A binder for this site has to cover exposed hydrophobic side chains, many of them on loops, while accommodating the backbone polar groups and charged residues between them. The target is an oxidoreductase molybdopterin-binding domain-containing protein from Phyllobacteriaceae.

Target sequence: MRHKLFALAITAVLAITGATAANAAFDNPNKITVQDASGKEIGTFSIAQLKAEFSQQTYNTRTPWTQKDGKIAYRGPLLTDVLAKSGLAETPAIKVIAYDNFVSEIRMDEIRSYMPILAVERQCTQDDRVHDRCEADQEFRPISMVEKGPIFIVWPYEKLPDTYVPARNAIWVFFPVVLRAEK

Starting design, a helical minibinder of 93 residues: MTLKEKAEKQIAELIELLEKAQEMVENPGDYTNEELEKILDQMADTGDEIRETLLEMEEKGQTEQAFGLIVESHELELVYAFLKHEINKILAQ

Predicted starting complex, target first:
Amino acid sequence: MRHKLFALAITAVLAITGATAANAAFDNPNKITVQDASGKEIGTFSIAQLKAEFSQQTYNTRTPWTQKDGKIAYRGPLLTDVLAKSGLAETPAIKVIAYDNFVSEIRMDEIRSYMPILAVERQCTQDDRVHDRCEADQEFRPISMVEKGPIFIVWPYEKLPDTYVPARNAIWVFFPVVLRAEK
Amino acid sequence: MTLKEKAEKQIAELIELLEKAQEMVENPGDYTNEELEKILDQMADTGDEIRETLLEMEEKGQTEQAFGLIVESHELELVYAFLKHEINKILAQ
């Protein structure tokens, strides 16, 4: 039935975002906490620590939501480097918990295969310069919450299998605040 | 009109476009490729307007007022991404 397709599409998106009301569930979106499988804190990284303590990768890529002008550059450490520093290289999967309590599961095999980043900066665009979000010679800026930051899990869209979009859109986690090992 | 009211109006406009796009996906034989391309452009343009209004709210220190709208806009972007994918499949046939 045609109405089932509409209902299914809307239901699938709402299931990805969870059933939680649109409220902040955490105090600080500008840091990310790494936890073992029991939920015990192993480490915490601010934006400044993510920039200073890890090699930075720049991905010039689109997301499932990218429309006009195609790709922009995102910059941040590899997710695998943050997990390895926290002793989680051997976990089979992680749960990523967002600032609004959305939860996504990401398998370690897809992290190793596609090497996503914890983006903490994005490319300045011409629109950013027109709107004074960037200075004239500035290349990168922080990611606003409107833009899914201040931390944003970014995947190299163009290298992913065709089966990933839209079915796995939930792995581009917005404003992640917790990375928790799975058993 | 406040920035919050402007964003709410723009969000309402995007919802109407998303509902129209869903109907087009369900009835692809009823629409031309030009009409499908137009709804893609309209959804993208309205999404860009919402983004700019919400960014202005943040820049003016209105983030608490904006948070619910930010979450709602992200949820609508997920619906948009699904419908865009479906429309692009139809256009590719």
């Amino acid at each position: 039935m045609r109405h089932k397709l509409f209902a299914l599409a809307i239901t699938a998106v709402l299931a990805i975002t969870g059933a939680t009301a649109a409220n902040a569930a955490f105090d600080n979106p500008n840091k990310i906490t790494v936890q073992d499988a029991s939920g015990k804190e192993i480490g915490t990284f601010s934006i400044a620590q993510l920039k200073a303590e890890f090699s930075q990768q720049t991905y010039n890529t689109r997301t499932p939501w990218t429309q006009k002008d195609g790709k922009i550059a995102y910059r941040g450490p590899l997710l695998t480097d943050v997990l390895a520093k926290s002793g989680l290289a051997e976990t089979p999967a992680i749960k990523v918990i967002a600032y609004d309590n959305f939860v996504s599961e990401i398998r370690m095999d897809e992290i190793r295969s596609y090497m996503p980043i914890l983006a903490v900066e994005r490319q300045c665009t011409q629109d950013d310069r027109v709107h004074d979000r960037c200075e004239a010679d500035q290349e990168f800026r922080p990611i606003s919450m409107v833009e899914k930051g201040p931390i944003f899990i970014v995947w190299p869209y163009e290298k992913l299998p065709d089966t990933y979009v839209p079915a796995r859109n939930a792995i581009w986690v917005f404003f992640p605040v917790v990375l928790r090992a799975e058993k | 009109m406040t920035l919050k009211e402007k964003a709410e109006k723009q969000i309402a406009e995007l919802i109407e476009l998303l509902e129209k796009a869903q109907e087009m996906v369900e009835n692809p034989g009823d629409y031309t490729n030009e009409e499908l391309e137009k709804i893609l452009d309209q959804m993208a343009d309205t999404g860009d307007e919402i983004r700019e209004t919400l960014l202005e709210m943040e820049e003016k220190g209105q983030t608490e007022q904006a948070f619910g709208l930010i979450v709602e806009s992200h949820e609508l972007e997920l619906v948009y991404a699904f419908l865009k994918h479906e429309i692009n499949k139809i256009l590719a046939q």

All structures and binding effects here come from computed models, not measurements. Each mutant is made from the best design so far, the incumbent, and compared with it. Changes always refer to binder residues.

Phe82Val replaces a helix 3 ring that only grazes target Pro166. The variant shows better predicted binding and becomes the incumbent. Valine makes equally little contact with that proline, so the contacts do not explain the gain.

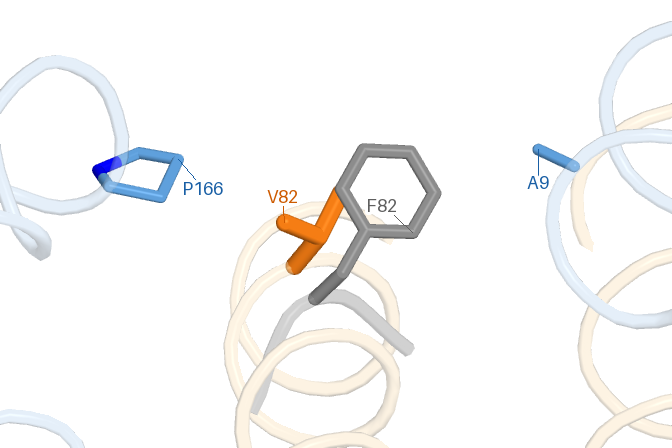
Phe82Val near target Ala9 and Pro166, with the old side chain gray, the new one orange and target residues blue. These views use one predicted model apiece and draw its polar contacts as dashes; the description keeps to bonds found in a majority of the models.

Gln22Glu alters a helix 1 residue resting against target Phe6. In the model, this mutant engages the target about as strongly as the incumbent, which stays. Glutamate only brushes Phe6, suggesting that this packing contributes little.

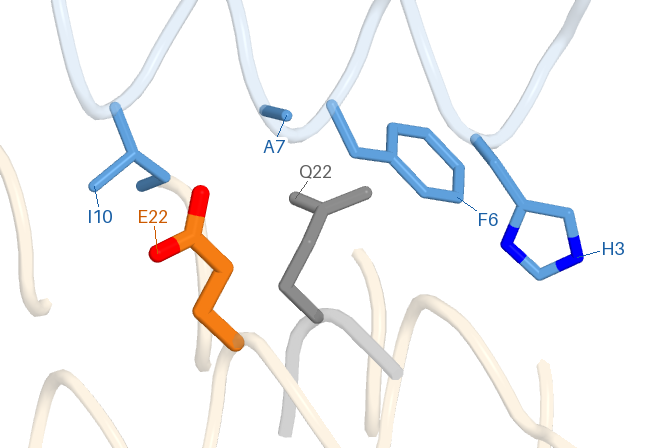
Gln22Glu with target His3, Phe6, Ala7 and Ile10.

Ile15His and Glu75Val come together: Ile15 on helix 1 lies against target Leu14, while Glu75 on helix 3 skims target Val13. Predicted affinity hardly moves, and neither is kept. His15 has no lasting contact and Val75 settles onto Val13, so a loss may offset a gain.

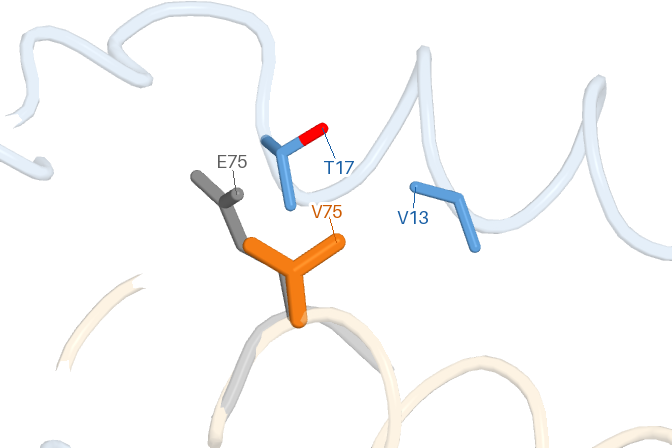
Glu75Val with target Val13 and Thr17.

Lys84Met replaces a helix 3 lysine that hydrogen-bonds to the backbone of target Pro64 and Thr66. The binder bearing it is predicted to outperform the incumbent and takes its place. Methionine lies along target Trp65, Thr66 and Gln67, and binder Tyr80 and Ala81 gain contact with Trp65. Nonpolar packing around this loop apparently outweighs losing the lysine's hydrogen bonds and backbone hydrogen bonds involving binder Ala44, Glu58 and Glu77.

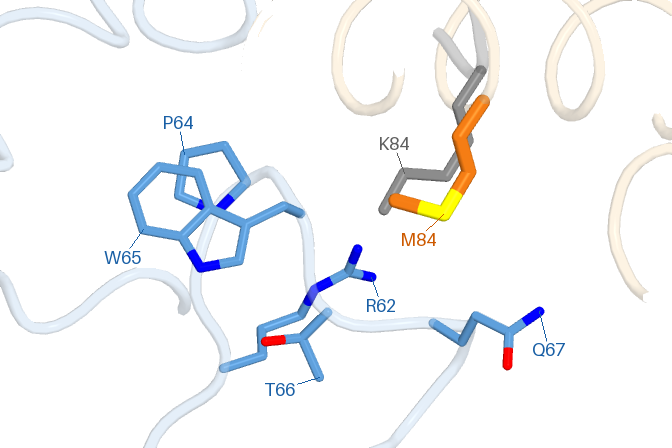
Lys84Met with target Pro64, Trp65, Thr66 and Gln67.

Consider Glu23Gln with Leu54Glu. Glu23 on helix 1 makes no consistent contact, whereas Leu54 on helix 2 sits against target Val146. The pair greatly worsens predicted binding and is dropped. Gln23 remains uninvolved, and Glu54 still meets Val146. Pressing a carboxylate against a nonpolar side chain is the likely cost, although neither change is tested alone.

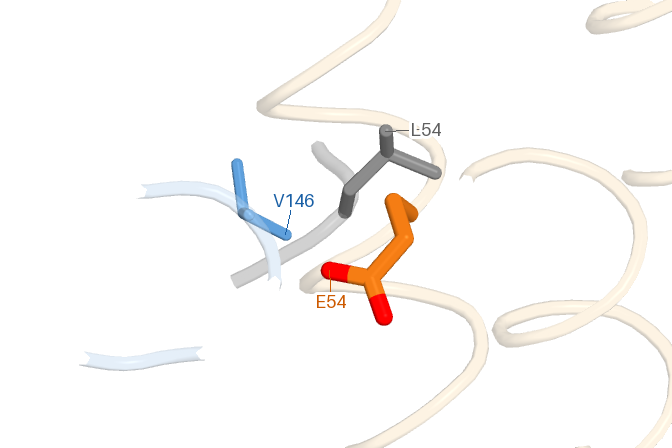
Leu54Glu beside target Val146.

His85Tyr exchanges a helix 3 ring that rests on target Pro166. With tyrosine in the sequence, affinity is expected to be about unchanged, so histidine stays. Tyrosine touches target Val165 as well, but binder Met84 loses contact with target Gln67, possibly cancelling any benefit.

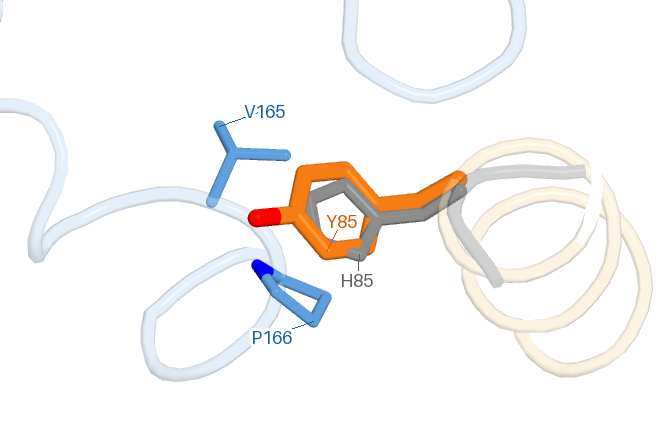
His85Tyr with target Val165 and Pro166.

Phe67Tyr and Glu77Asp both fall on helix 3. Phe67 contacts target Asn23, Ala24, Tyr99 and Met145, while Glu77 lies against target Trp65 and forms a salt bridge with Lys148. The variant shows better computed binding, and both changes carry forward. Tyr67 keeps the ring's contacts except Asn23, and Asp77 keeps its predecessor's partners. A hydroxyl may suit a partly exposed ring, or a shorter acid may lose less flexibility on binding, but the contacts do not single out either change.

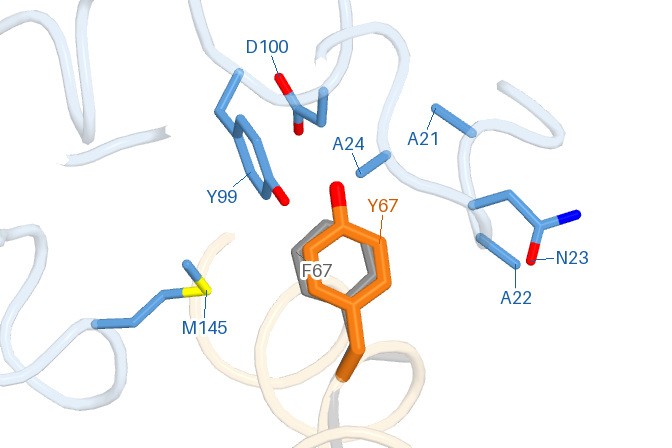
Phe67Tyr with target Asn23, Ala24, Tyr99 and Met145.

His74Glu replaces a helix 3 histidine that hydrogen-bonds to the backbone of target Met145 and Val146 and nestles against Lys148, Phe174 and Phe175. The mutant is modelled to engage the target less strongly than the incumbent and is set aside. Glutamate forms a salt bridge with Lys148 and still meets the phenylalanines, but loses the backbone bonds. The ion pair probably cannot repay that loss and the cost of placing a charge beside aromatic rings.

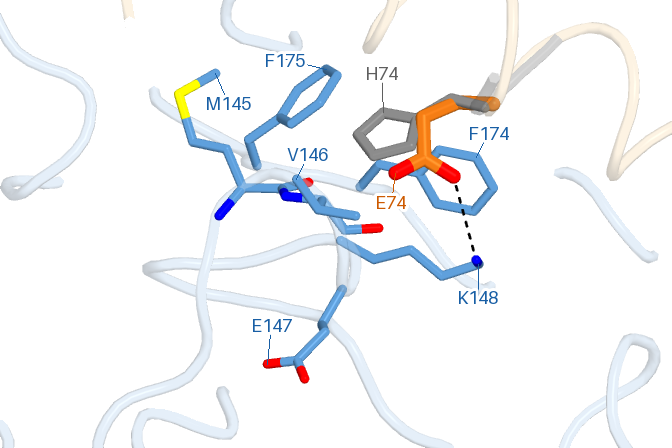
His74Glu with target Met145, Val146, Lys148, Phe174 and Phe175.

Arg51Glu and Glu59Asp alter helix 2. Arg51 touches target Val146 and pairs with Glu147, but sits close to the like charges of target Arg122, Arg133 and Arg141; binder Glu59 pairs with Arg133. Under these changes, predicted affinity stays about level, and the incumbent stands. Glu51 retains only Val146, and Asp59 has no stable partner. Relief from repulsion may balance the lost salt bridges.

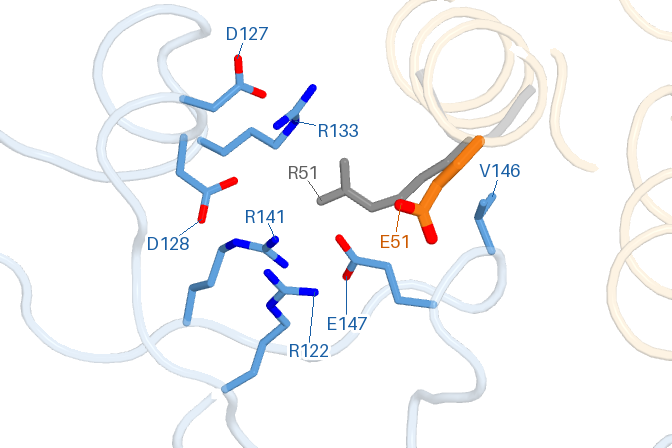
Arg51Glu with target Arg122, Arg133, Arg141, Val146 and Glu147.

Val25Leu changes a helix 1 residue with no regular target contact, and the accompanying Leu54Phe changes the leucine on target Val146. This binder is predicted to perform like the incumbent and is not kept. Leu25 stays out of contact, while Phe54 still covers Val146, suggesting that a larger nonpolar group is tolerated. The binder also shifts: its Ala44, Tyr67 and Val71 gain packing, its Glu58 loses a hydrogen bond to target Ser144, and its His74 loses target Met145 and Lys148.

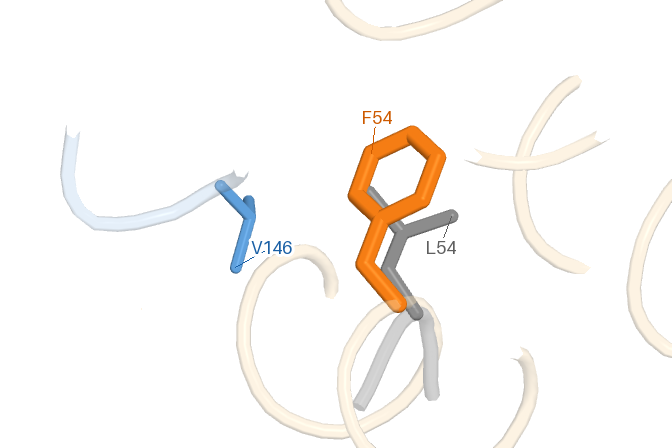
Leu54Phe beside target Val146.

Consider Gln22Ile, at a glutamine that now only skims target Leu8 and Ala9. It tends to leave predicted binding alone and is not adopted. Isoleucine finds no persistent contact, so its nonpolar surface probably goes unused.

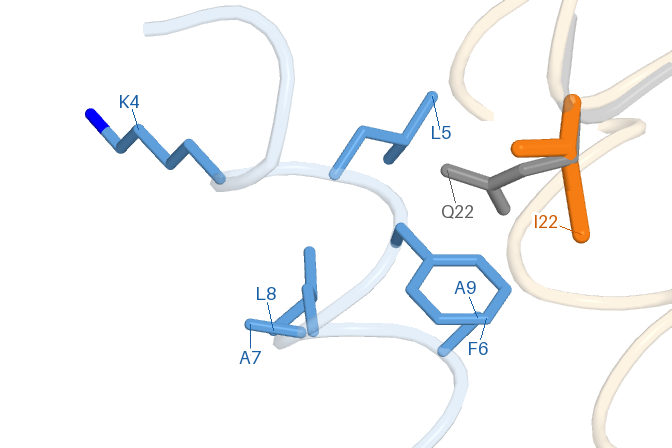
Gln22Ile with target residues Lys4 through Ala9.

Glu58Lys reverses the charge of a helix 2 residue that hydrogen-bonds to target Ser144. Once lysine is in the sequence, expected affinity is far lower, so glutamate stays. Lys58 has no steady partner, and the binder moves. Its Glu59 loses target Arg133, and its His74 trades target Met145 and Lys148 for a hydrogen bond to Asp100. The Val25Leu and Leu54Phe mutant loses the Ser144 bond without a net penalty, so the added positive charge near a basic stretch of target may be the larger problem.

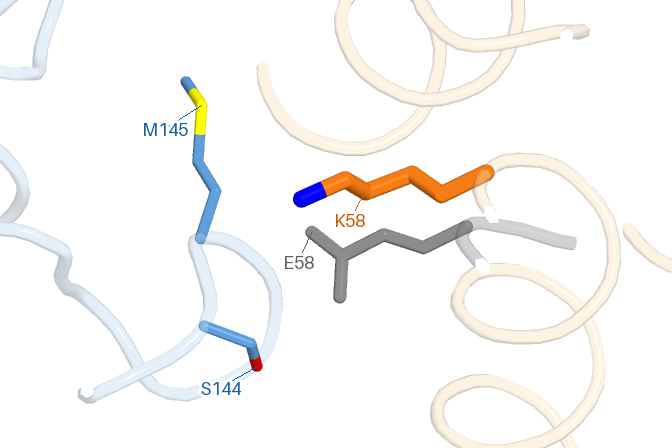
Glu58Lys with target Ser144 and Met145.

Glu52Phe removes a helix 2 acid that pairs with target Arg133 but lies near target Asp127. The variant shows essentially unchanged predicted binding and is not retained. Phenylalanine leans on Asp127, and binder Arg51 is no longer close to Arg133. Reduced repulsion plausibly compensates for the missing salt bridge.

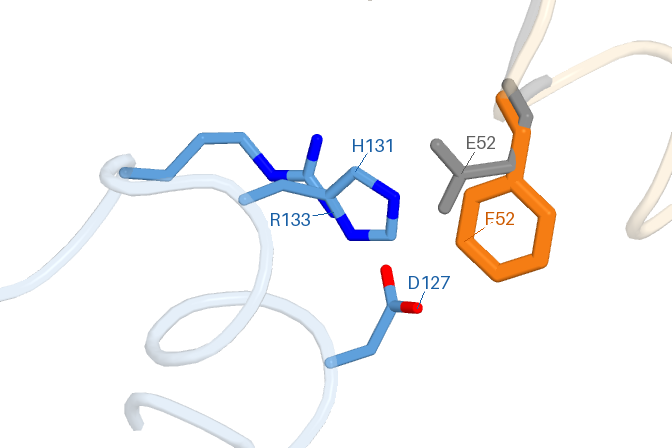
Glu52Phe with target Asp127, His131 and Arg133.

Glu13Lys is combined with Arg51Glu. Glu13 on helix 1 has no settled contact, while Arg51 meets target Val146 and Glu147 near the target's arginines. In the model, the mutant engages about as strongly as the incumbent, which remains. Lys13 finds no partner and Glu51 again keeps only Val146, consistent with attraction and repulsion roughly cancelling at position 51.

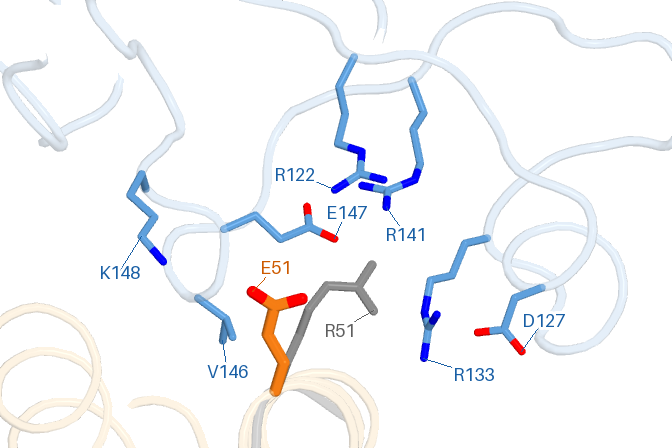
Arg51Glu with target Arg122, Arg133, Arg141, Val146, Glu147 and Lys148.

Ala44Tyr enlarges a helix 2 residue that just reaches target Gln67. Computed affinity scarcely moves, and alanine is retained. Tyrosine makes fuller contact with Gln67, but covering a flexible polar side chain probably earns little.

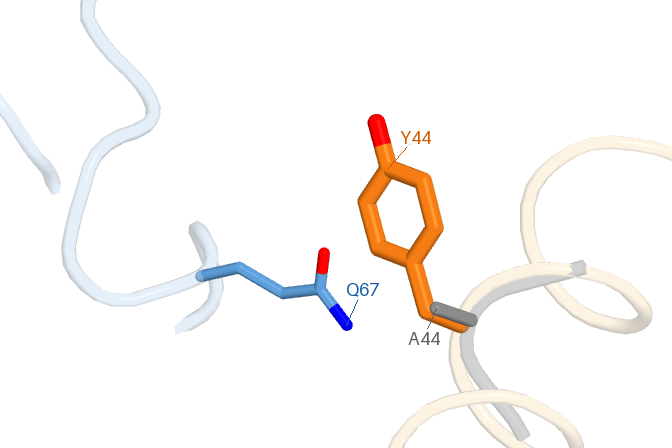
Ala44Tyr beside target Gln67.

Gln22Glu recurs in the present incumbent, where the glutamine lightly touches target Leu8 and Ala9. The binder bearing it is predicted to perform like the incumbent and is not adopted. Glutamate merely grazes Leu8, which fits a peripheral role for this position.

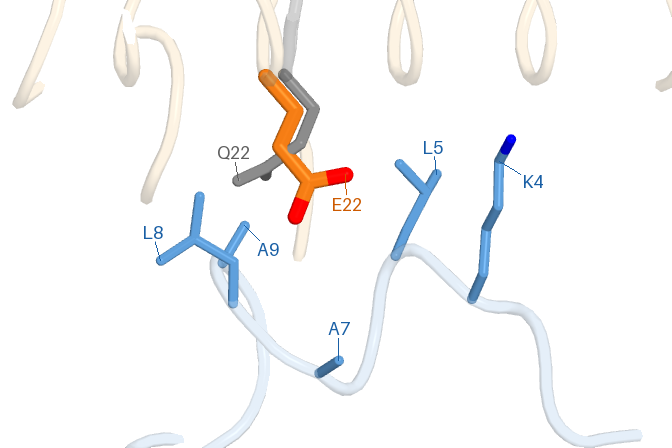
Gln22Glu with target Lys4, Leu5, Leu8 and Ala9.

The best design overall carries Phe67Tyr, Glu77Asp, Phe82Val and Lys84Met. It is predicted to bind far better than the start, and its interface is modelled with confidence.

Final sequence: MTLKEKAEKQIAELIELLEKAQEMVENPGDYTNEELEKILDQMADTGDEIRETLLEMEEKGQTEQAYGLIVESHELDLVYAVLMHEINKILAQ

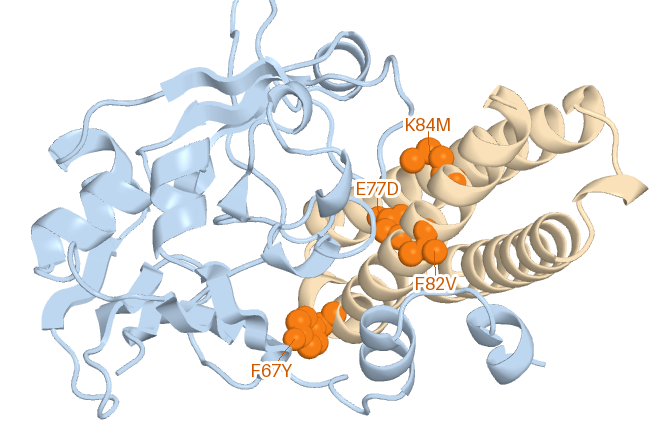
The final complex, with the target pale blue, the binder pale orange and side chains that differ from the start as orange spheres.

The predictions favor an interface carried by binder helices 2 and 3. Around target Met145 and Val146, they favor a nonpolar residue at binder position 54, alongside the untested Leu55 and Ile70. They also favor keeping binder Glu58 opposite target Ser144, and binder His74, which combines backbone hydrogen bonds with aromatic packing. At the target's Trp65 loop, methionine is preferred to lysine at binder position 84. Valine is preferred to phenylalanine at 82, for reasons the contacts leave open. Tyr67 and Asp77 are favored as a pair, supplying a ring against target Tyr99 and an acid for target Lys148.

The changes to avoid, by these predictions, are a positive charge at binder position 58, an acid at 74 and probably an acid at 54. The substitutions tried at 22, 44, 51, 52 and 85 make little predicted difference, even when they add a contact or remove a repulsion.